A methionine sits near the middle of this site on a TraR/DksA family transcriptional regulator from Hydrogenimonas, in a nonpolar strip bordered by charged side chains. The starting design, an 85-residue minibinder, lays its second and third helices across it. Every structure and binding outcome here comes from computation, and none from measurement.

Target: MAEMDLEYYKKRLLEEKERILKSMEAISDEMAVISAEDEIDDIEDMAELKIDNDRDKEVLRILVQQLKDVNDALRKIETGQYGIDEKTGEPIPEERLRANPAARSAVA

Starting design: DEEDEEQKKKLKKILKMMKLLKKIRKKLKKKLKNGGGKGGKEIRKLMKKVMSKMAVFLQRLIMIARDSDDADDAVEALFIVADFL

Structure prediction before any mutation:
Amino acid sequence: MAEMDLEYYKKRLLEEKERILKSMEAISDEMAVISAEDEIDDIEDMAELKIDNDRDKEVLRILVQQLKDVNDALRKIETGQYGIDEKTGEPIPEERLRANPAARSAVA
Amino acid sequence: DEEDEEQKKKLKKILKMMKLLKKIRKKLKKKLKNGGGKGGKEIRKLMKKVMSKMAVFLQRLIMIARDSDDADDAVEALFIVADFL
């Protein structure tokens, strides 16, 4: 197996981690803005508070899963396990890792 | 590791507070449906405080996940929070 440039993939993963964290912060900021708005004056407006929006819940869940995938990939770099299918032990093709540095398996 | 144990205690406290805030939010929503008038204004103020505190605790979880070399516990806490926000 050719030696992979782990620093390249580590940099890619750290950049993706920051993007994910900023997206999570945007959700938190939106919650803070809604809670400060004086124009929420009646019961219907309160019942439709953004925090109960199913879309924002699903987006947050996706971001947390992405964060887990990135953190696990970073740990695999530290432990010498990066680029290995976590279920089969087979190498993950580098083309797949270039497309998704947080990939867990050799196949989609 | 004493630092690792301190972080786990911090995360447990944040989750406990978030679960309490979720319960309070549900009770306040119920009260808003049942009445609006004078009591409704105070209930809306409490609702804003609950949401503000939830935003603060979510931000703290995100900050722990950003700062920690091993963020497994913070990620687990975020999964739990995402399920009940």

Each mutant is built on and compared with the working design, the best one so far. Residues belong to the binder unless assigned to the target.

## Mutant 1

What follows from Met51Asn, Arg66Tyr and Asp83Leu? Met51 rests on target Leu49, Arg66 forms salt bridges with target Glu18 and Glu25, and Asp83 grazes target Arg61.

Result: The mutant is predicted to destabilize the complex greatly and is dropped. No reliable binding arrangement emerges. Tyrosine cannot balance the glutamates' charge, which may contribute.

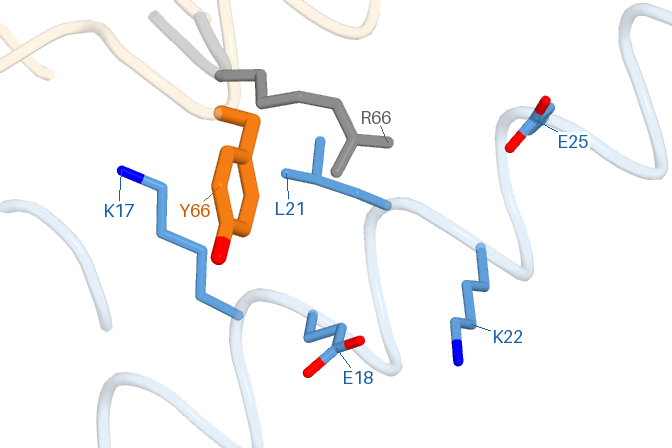
Arg66Tyr near target Glu18, Leu21 and Glu25, with the old side chain gray, the new one orange and the target blue. Throughout, dashed lines are the polar contacts of just the one model drawn; the text follows the consensus of the predictions, so the two can differ.

## Mutant 2

How do Lys48Leu, Phe79Glu and Leu85Gly fare? Lys48 meets target Ser35, Glu37 and Ile40; Phe79 covers target Val64, Gln65 and Lys68; Leu85 touches target Met31.

Result: The calculation strongly disfavors them, and they are discarded. The binder cannot be placed with confidence, plausibly because glutamate and glycine remove nonpolar surface.

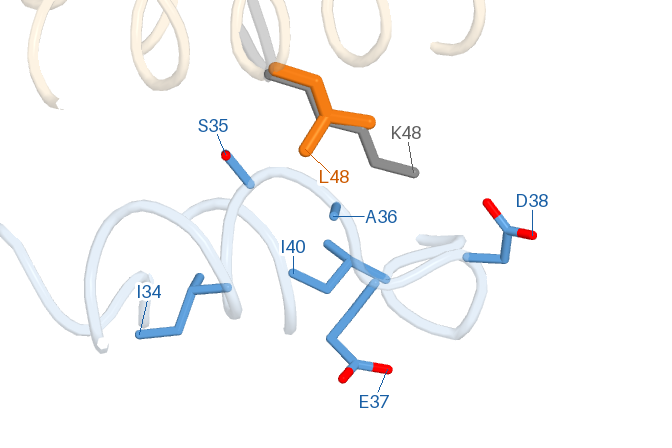
Lys48Leu, laid onto the earlier pose, near target Ser35, Glu37 and Ile40.

## Mutant 3

What about Arg44Gln, Lys48Glu and Leu85Pro? Arg44 and Lys48 hydrogen-bond to the backbone of target Asp41 and Glu37 respectively, while Leu85 lies against target Met31.

Result: This set is computed to be highly unfavorable and is rejected. With no dependable pose, one can only infer that removing positive charge and adding negative charge suits this acidic stretch poorly.

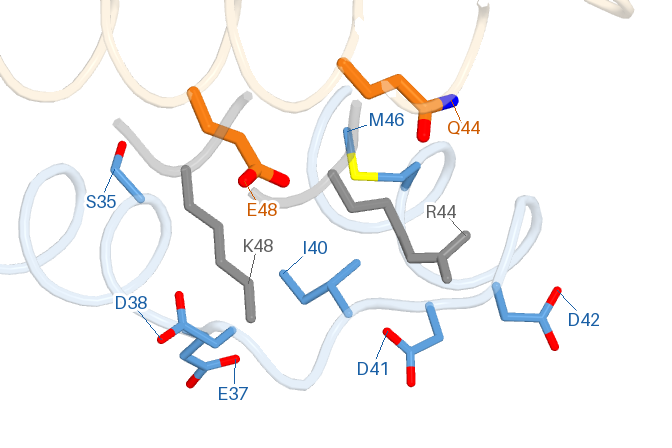
Lys48Glu and Arg44Gln near target Glu37, Asp38, Asp41 and Asp42.

## Mutant 4

What do Arg25Val, Leu32Met and Arg66Met do? Arg25 has no lasting contact, Leu32 brushes target Ile43 and Met46, and Arg66 pairs with target Glu18 and Glu25.

Result: They are predicted to be severely damaging, so the starting design stays. The binder's position becomes uncertain, and the missing charge at 66 is again a suspect.

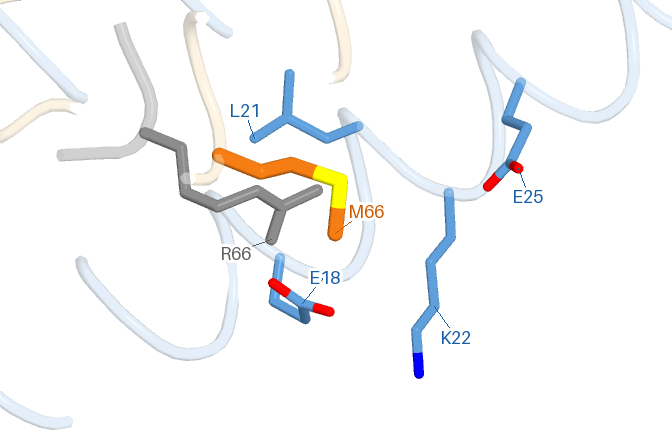
Arg66Met near target Glu18, Leu21 and Glu25.

## Mutant 5

How does the complex respond to Met47Gly, Met51Leu and Leu78Tyr? The methionines touch target Met46 and Leu49 respectively, and Leu78 nestles against target Val64 and Met24, the central methionine.

Result: A large destabilization is predicted, and nothing is kept. No trustworthy pose remains. Tyrosine may crowd the center, while glycine may cost both packing and helix stability.

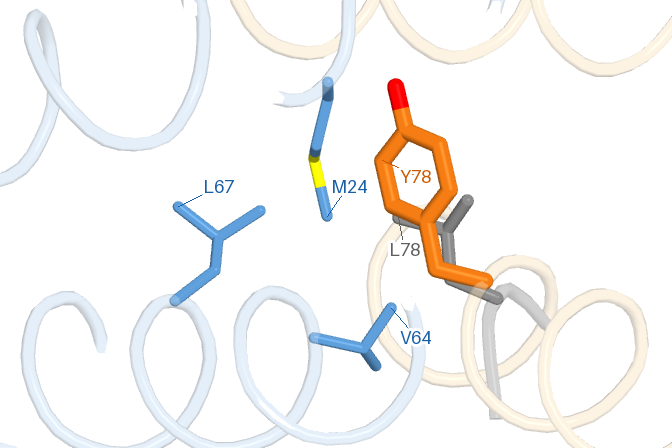
Leu78Tyr near target Met24, Val64 and Leu67.

## Mutant 6

What comes of Gln59Ser, Arg60Gln and Ala82Pro? Gln59 skims target Glu25 and Ser28, Arg60 has no regular partner, and Ala82 sits on target Leu60 and Arg61.

Result: The mutant is favored by the calculation and becomes the working design. Pro82 keeps alanine's partners, Ser59 grazes target Ser28, and Met51 now reaches target Ser35. These modest changes do not clearly explain the gain.

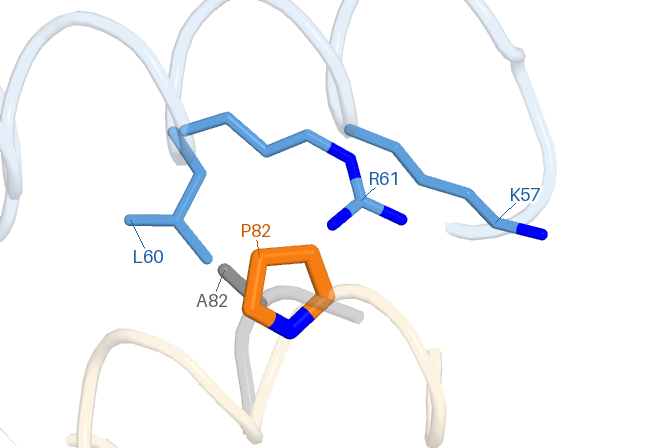
Ala82Pro near target Lys57, Leu60 and Arg61.

## Mutant 7

What happens with Arg25Tyr, Ala65Gly and Asp72Leu? Arg25 lacks a steady contact, and Ala65 brushes target Lys17 and Leu67. Asp72 pairs with target Arg75 but lies near the target's own Asp72.

Result: The combination is computed to be unfavorable and is set aside. The binder shifts, putting Leu72 on target Leu67 and Lys68. Salt bridges appear to target Lys17 and Lys68, but Arg66 loses target Glu25 and Val75 loses target Leu67. Leucine may draw the binder out of register.

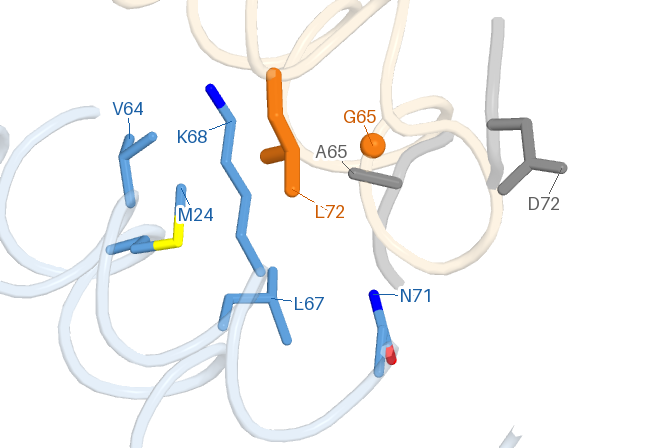
Asp72Leu and Ala65Gly near target Leu67, Lys68 and Asn71, with the old binder laid onto the new pose.

## Mutant 8

How do Met51His, Val75Ile and Pro82Val compare? Met51 touches target Met31, Ile34, Ser35 and Leu49. On the third helix, Val75 meets target Leu67 and Lys68, and Pro82 meets target Leu60 and Arg61.

Result: They are predicted to stabilize the complex and are carried forward. His51 contacts target Met31 and Asn53, Ile75 adds target Asn71, and Val82 retains proline's partners. Hydrogen bonds form to target Asn71 and Lys57. Fuller packing and removal of a helical proline could both help.

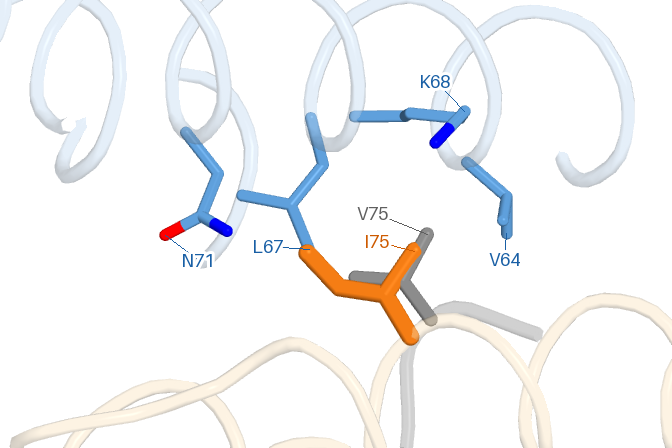
Val75Ile near target Leu67, Lys68 and Asn71.

## Mutant 9

What is the effect of Asp70Asn, Asp72Thr and Phe84Ile? Asp70 and Phe84 currently lack steady partners. Asp72 bonds with target Asn71 and Arg75, still close to target Asp72.

Result: Predicted to be advantageous, all three enter the working design. Asn70 leans on target Arg75, and Thr72 keeps the hydrogen bond to target Asn71. Backbone hydrogen bonds link Ala65 and Ser68 to target Lys17 and Ala71 to target Asn71, though Arg44 loses its bond to target Asp41. Less repulsion and a better seated loop may outweigh the lost salt bridge.

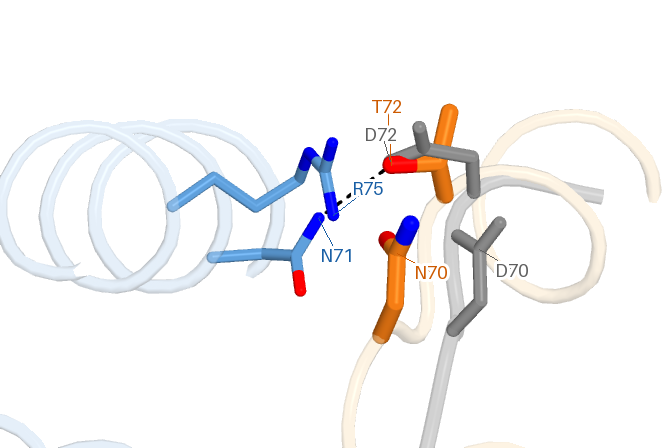
Asp72Thr and Asp70Asn near target Asn71 and Arg75.

## Mutant 10

Where do Lys49Asp, Asp69Glu and Ala71Ile lead? Lys49 has no lasting contact. In the loop, Asp69 grazes target Asn71, to which Ala71's backbone bonds.

Result: They are predicted to be tolerated, without gain, and are not adopted. Ile71 lies against target Leu67 and Asn71 while Asn70 leaves target Arg75, perhaps an even trade.

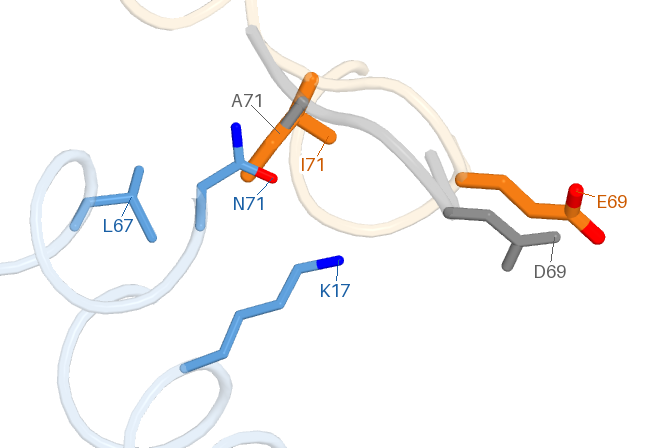
Ala71Ile and Asp69Glu near target Lys17, Leu67 and Asn71.

## Mutant 11

What if Ala71Ile comes with Glu5Lys and Gly39Glu? Of the old residues, only Ala71 steadily engages the target, at its Asn71.

Result: The computed effect is neutral, and the working design stands. Ile71 again meets target Leu67 and Asn71, and His51 gains a hydrogen bond to target Ser35. Why the additions bring no benefit is unclear.

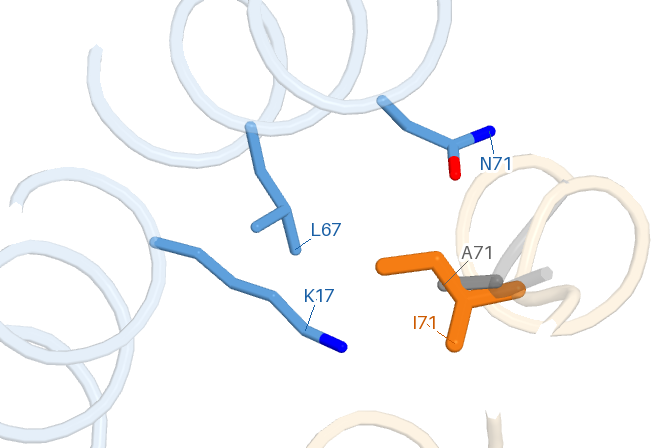
Ala71Ile beside target Lys17, Leu67 and Asn71.

## Mutant 12

And Ala71Ile with Glu5Lys and Met17Glu? Ala71 bonds to target Asn71, whereas Glu5 and Met17, on the first helix, have no regular target partners.

Result: The calculation shows no real preference, so nothing changes. Ile71 packs as before, and Asn70 hydrogen-bonds to target Arg75. Across three backgrounds, extra bulk at 71 seems acceptable but unnecessary.

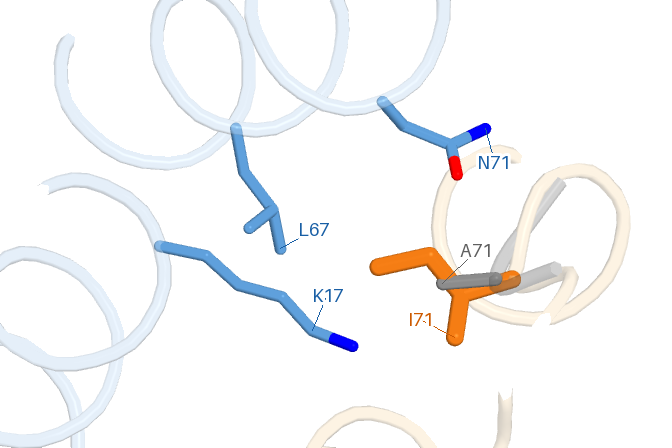
Ala71Ile with target Lys17, Leu67 and Asn71.

## Mutant 13

What do Lys48Phe, Phe79Ser and Leu85Tyr bring? Lys48 now touches target Leu49 and bonds to the backbone of target Ile40. Phe79 covers target Val64, Gln65 and Lys68, and Leu85 meets target Met31, Asn53 and Lys57.

Result: The mutant is predicted to be very damaging and is rejected. Phe48 finds target Met46 and Leu49, and Tyr85 moves to target Leu60, but Ser79 hardly reaches target Val64. Several backbone hydrogen bonds vanish. Lost packing at 79 is a likely contributor.

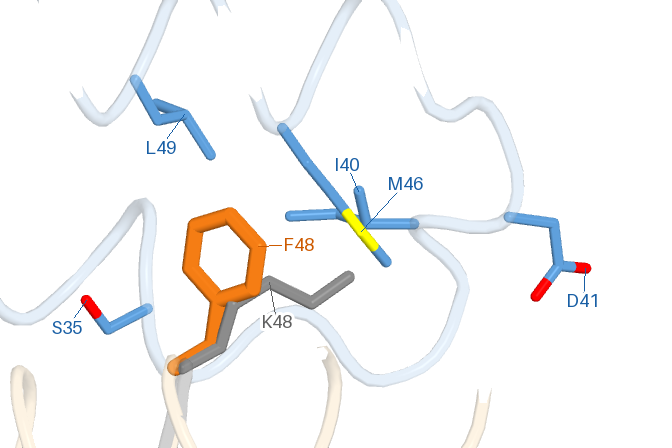
Lys48Phe near target Ile40, Met46 and Leu49.

## Mutant 14

How about His51Asn, Phe79Gln and Leu85Ser? His51 rests on target Asn53, Phe79 on target Val64, Gln65 and Lys68, and Leu85 on target Met31 and Lys57.

Result: The calculation heavily disfavors the set, which is dropped. Asn51 merely brushes target Ser35, Gln79 keeps only target Val64, and Ser85 only target Lys57. Smaller polar side chains probably cannot supply the same nonpolar cover.

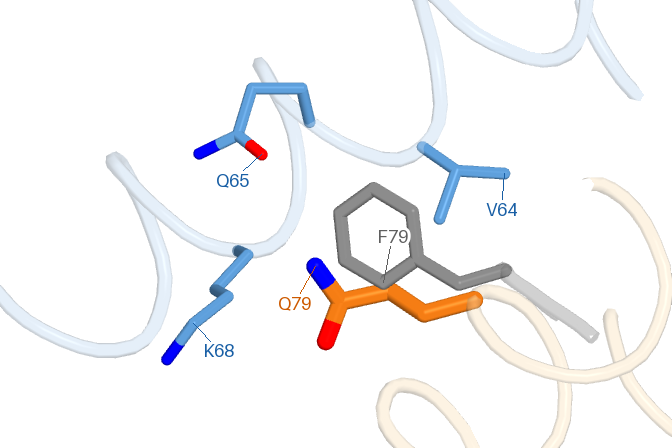
Phe79Gln near target Val64, Gln65 and Lys68.

## Mutant 15

What changes with Lys48His, Ser59Gly and Ile62Tyr? Lys48 contacts target Ile40 and Leu49, Ser59 hydrogen-bonds to target Ser28, and Ile62 lies on target Leu21 and Met24.

Result: The replacements are predicted to be tolerated but no better, and are not kept. His48 touches target Ala36, Gly59 loses contact, and Tyr62 hydrogen-bonds to target Ser28 and the backbone of target Met24. Tyrosine may compensate for the missing serine.

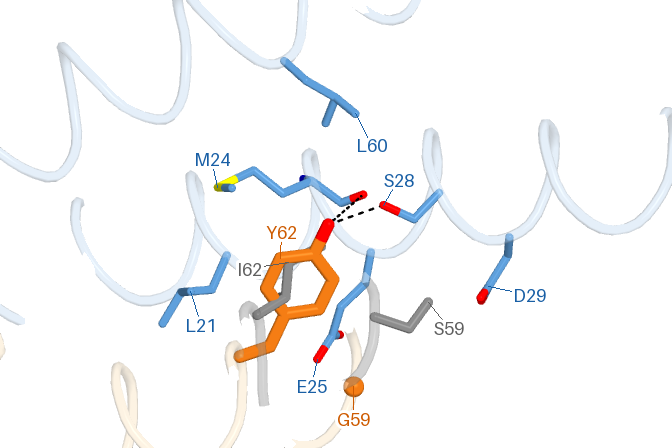
Ile62Tyr and Ser59Gly near target Met24, Glu25 and Ser28.

## Mutant 16

How do Lys45Arg, Ile62Leu and Arg66Leu perform? Lys45 skims target Asp41, Ile62 touches target Leu21 and Met24, and Arg66 bridges target Glu18 and Glu25.

Result: They are predicted to destabilize the complex and are discarded. Arg45 has no steady partner, and Leu62 preserves its packing. Leu66 contacts target Lys17 and Leu21, but the salt bridges are gone and the neighboring loop loses contacts, which probably explains the decline.

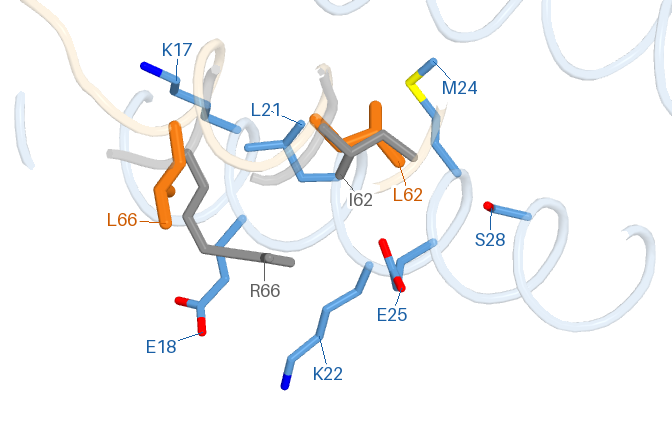
Ile62Leu and Arg66Leu near target Glu18, Leu21, Met24 and Glu25.

## What does this target want?

The best design is mutant 9, computed to be far more favorable than the start. It carries Met51His, Gln59Ser, Arg60Gln, Asp70Asn, Asp72Thr, Val75Ile, Ala82Val and Phe84Ile.

Final design: DEEDEEQKKKLKKILKMMKLLKKIRKKLKKKLKNGGGKGGKEIRKLMKKVHSKMAVFLSQLIMIARDSDNATDAIEALFIVVDIL

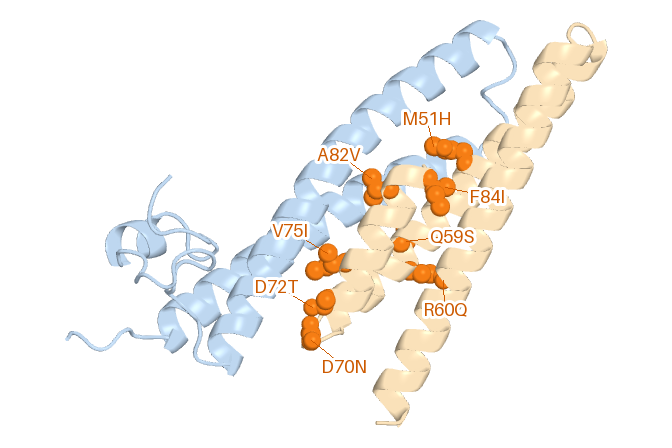
The final complex, with the target pale blue, the binder pale orange and side chains that differ from the start as orange spheres.

Because replacements always come in groups, individual preferences are inferences. The predictions favor a nonpolar face of Ile62, Ile75, Leu78, Phe79, Val82 and Leu85 over target Leu21, Met24, Met31, Leu60, Val64 and Leu67. Around it they favor arginine at 66 for target Glu18 and Glu25, and neutral polar residues at 70 and 72 for target Arg75 and Asn71. Arg44, Lys48 and His51 hold the other end of the modelled interface, while positions 62 and 71 can accept larger side chains.

The predictions argue against uncharged residues at 66, polar ones at 79, shrinking Leu85, tyrosine at 78, leucine at 72 and a negative charge at 48.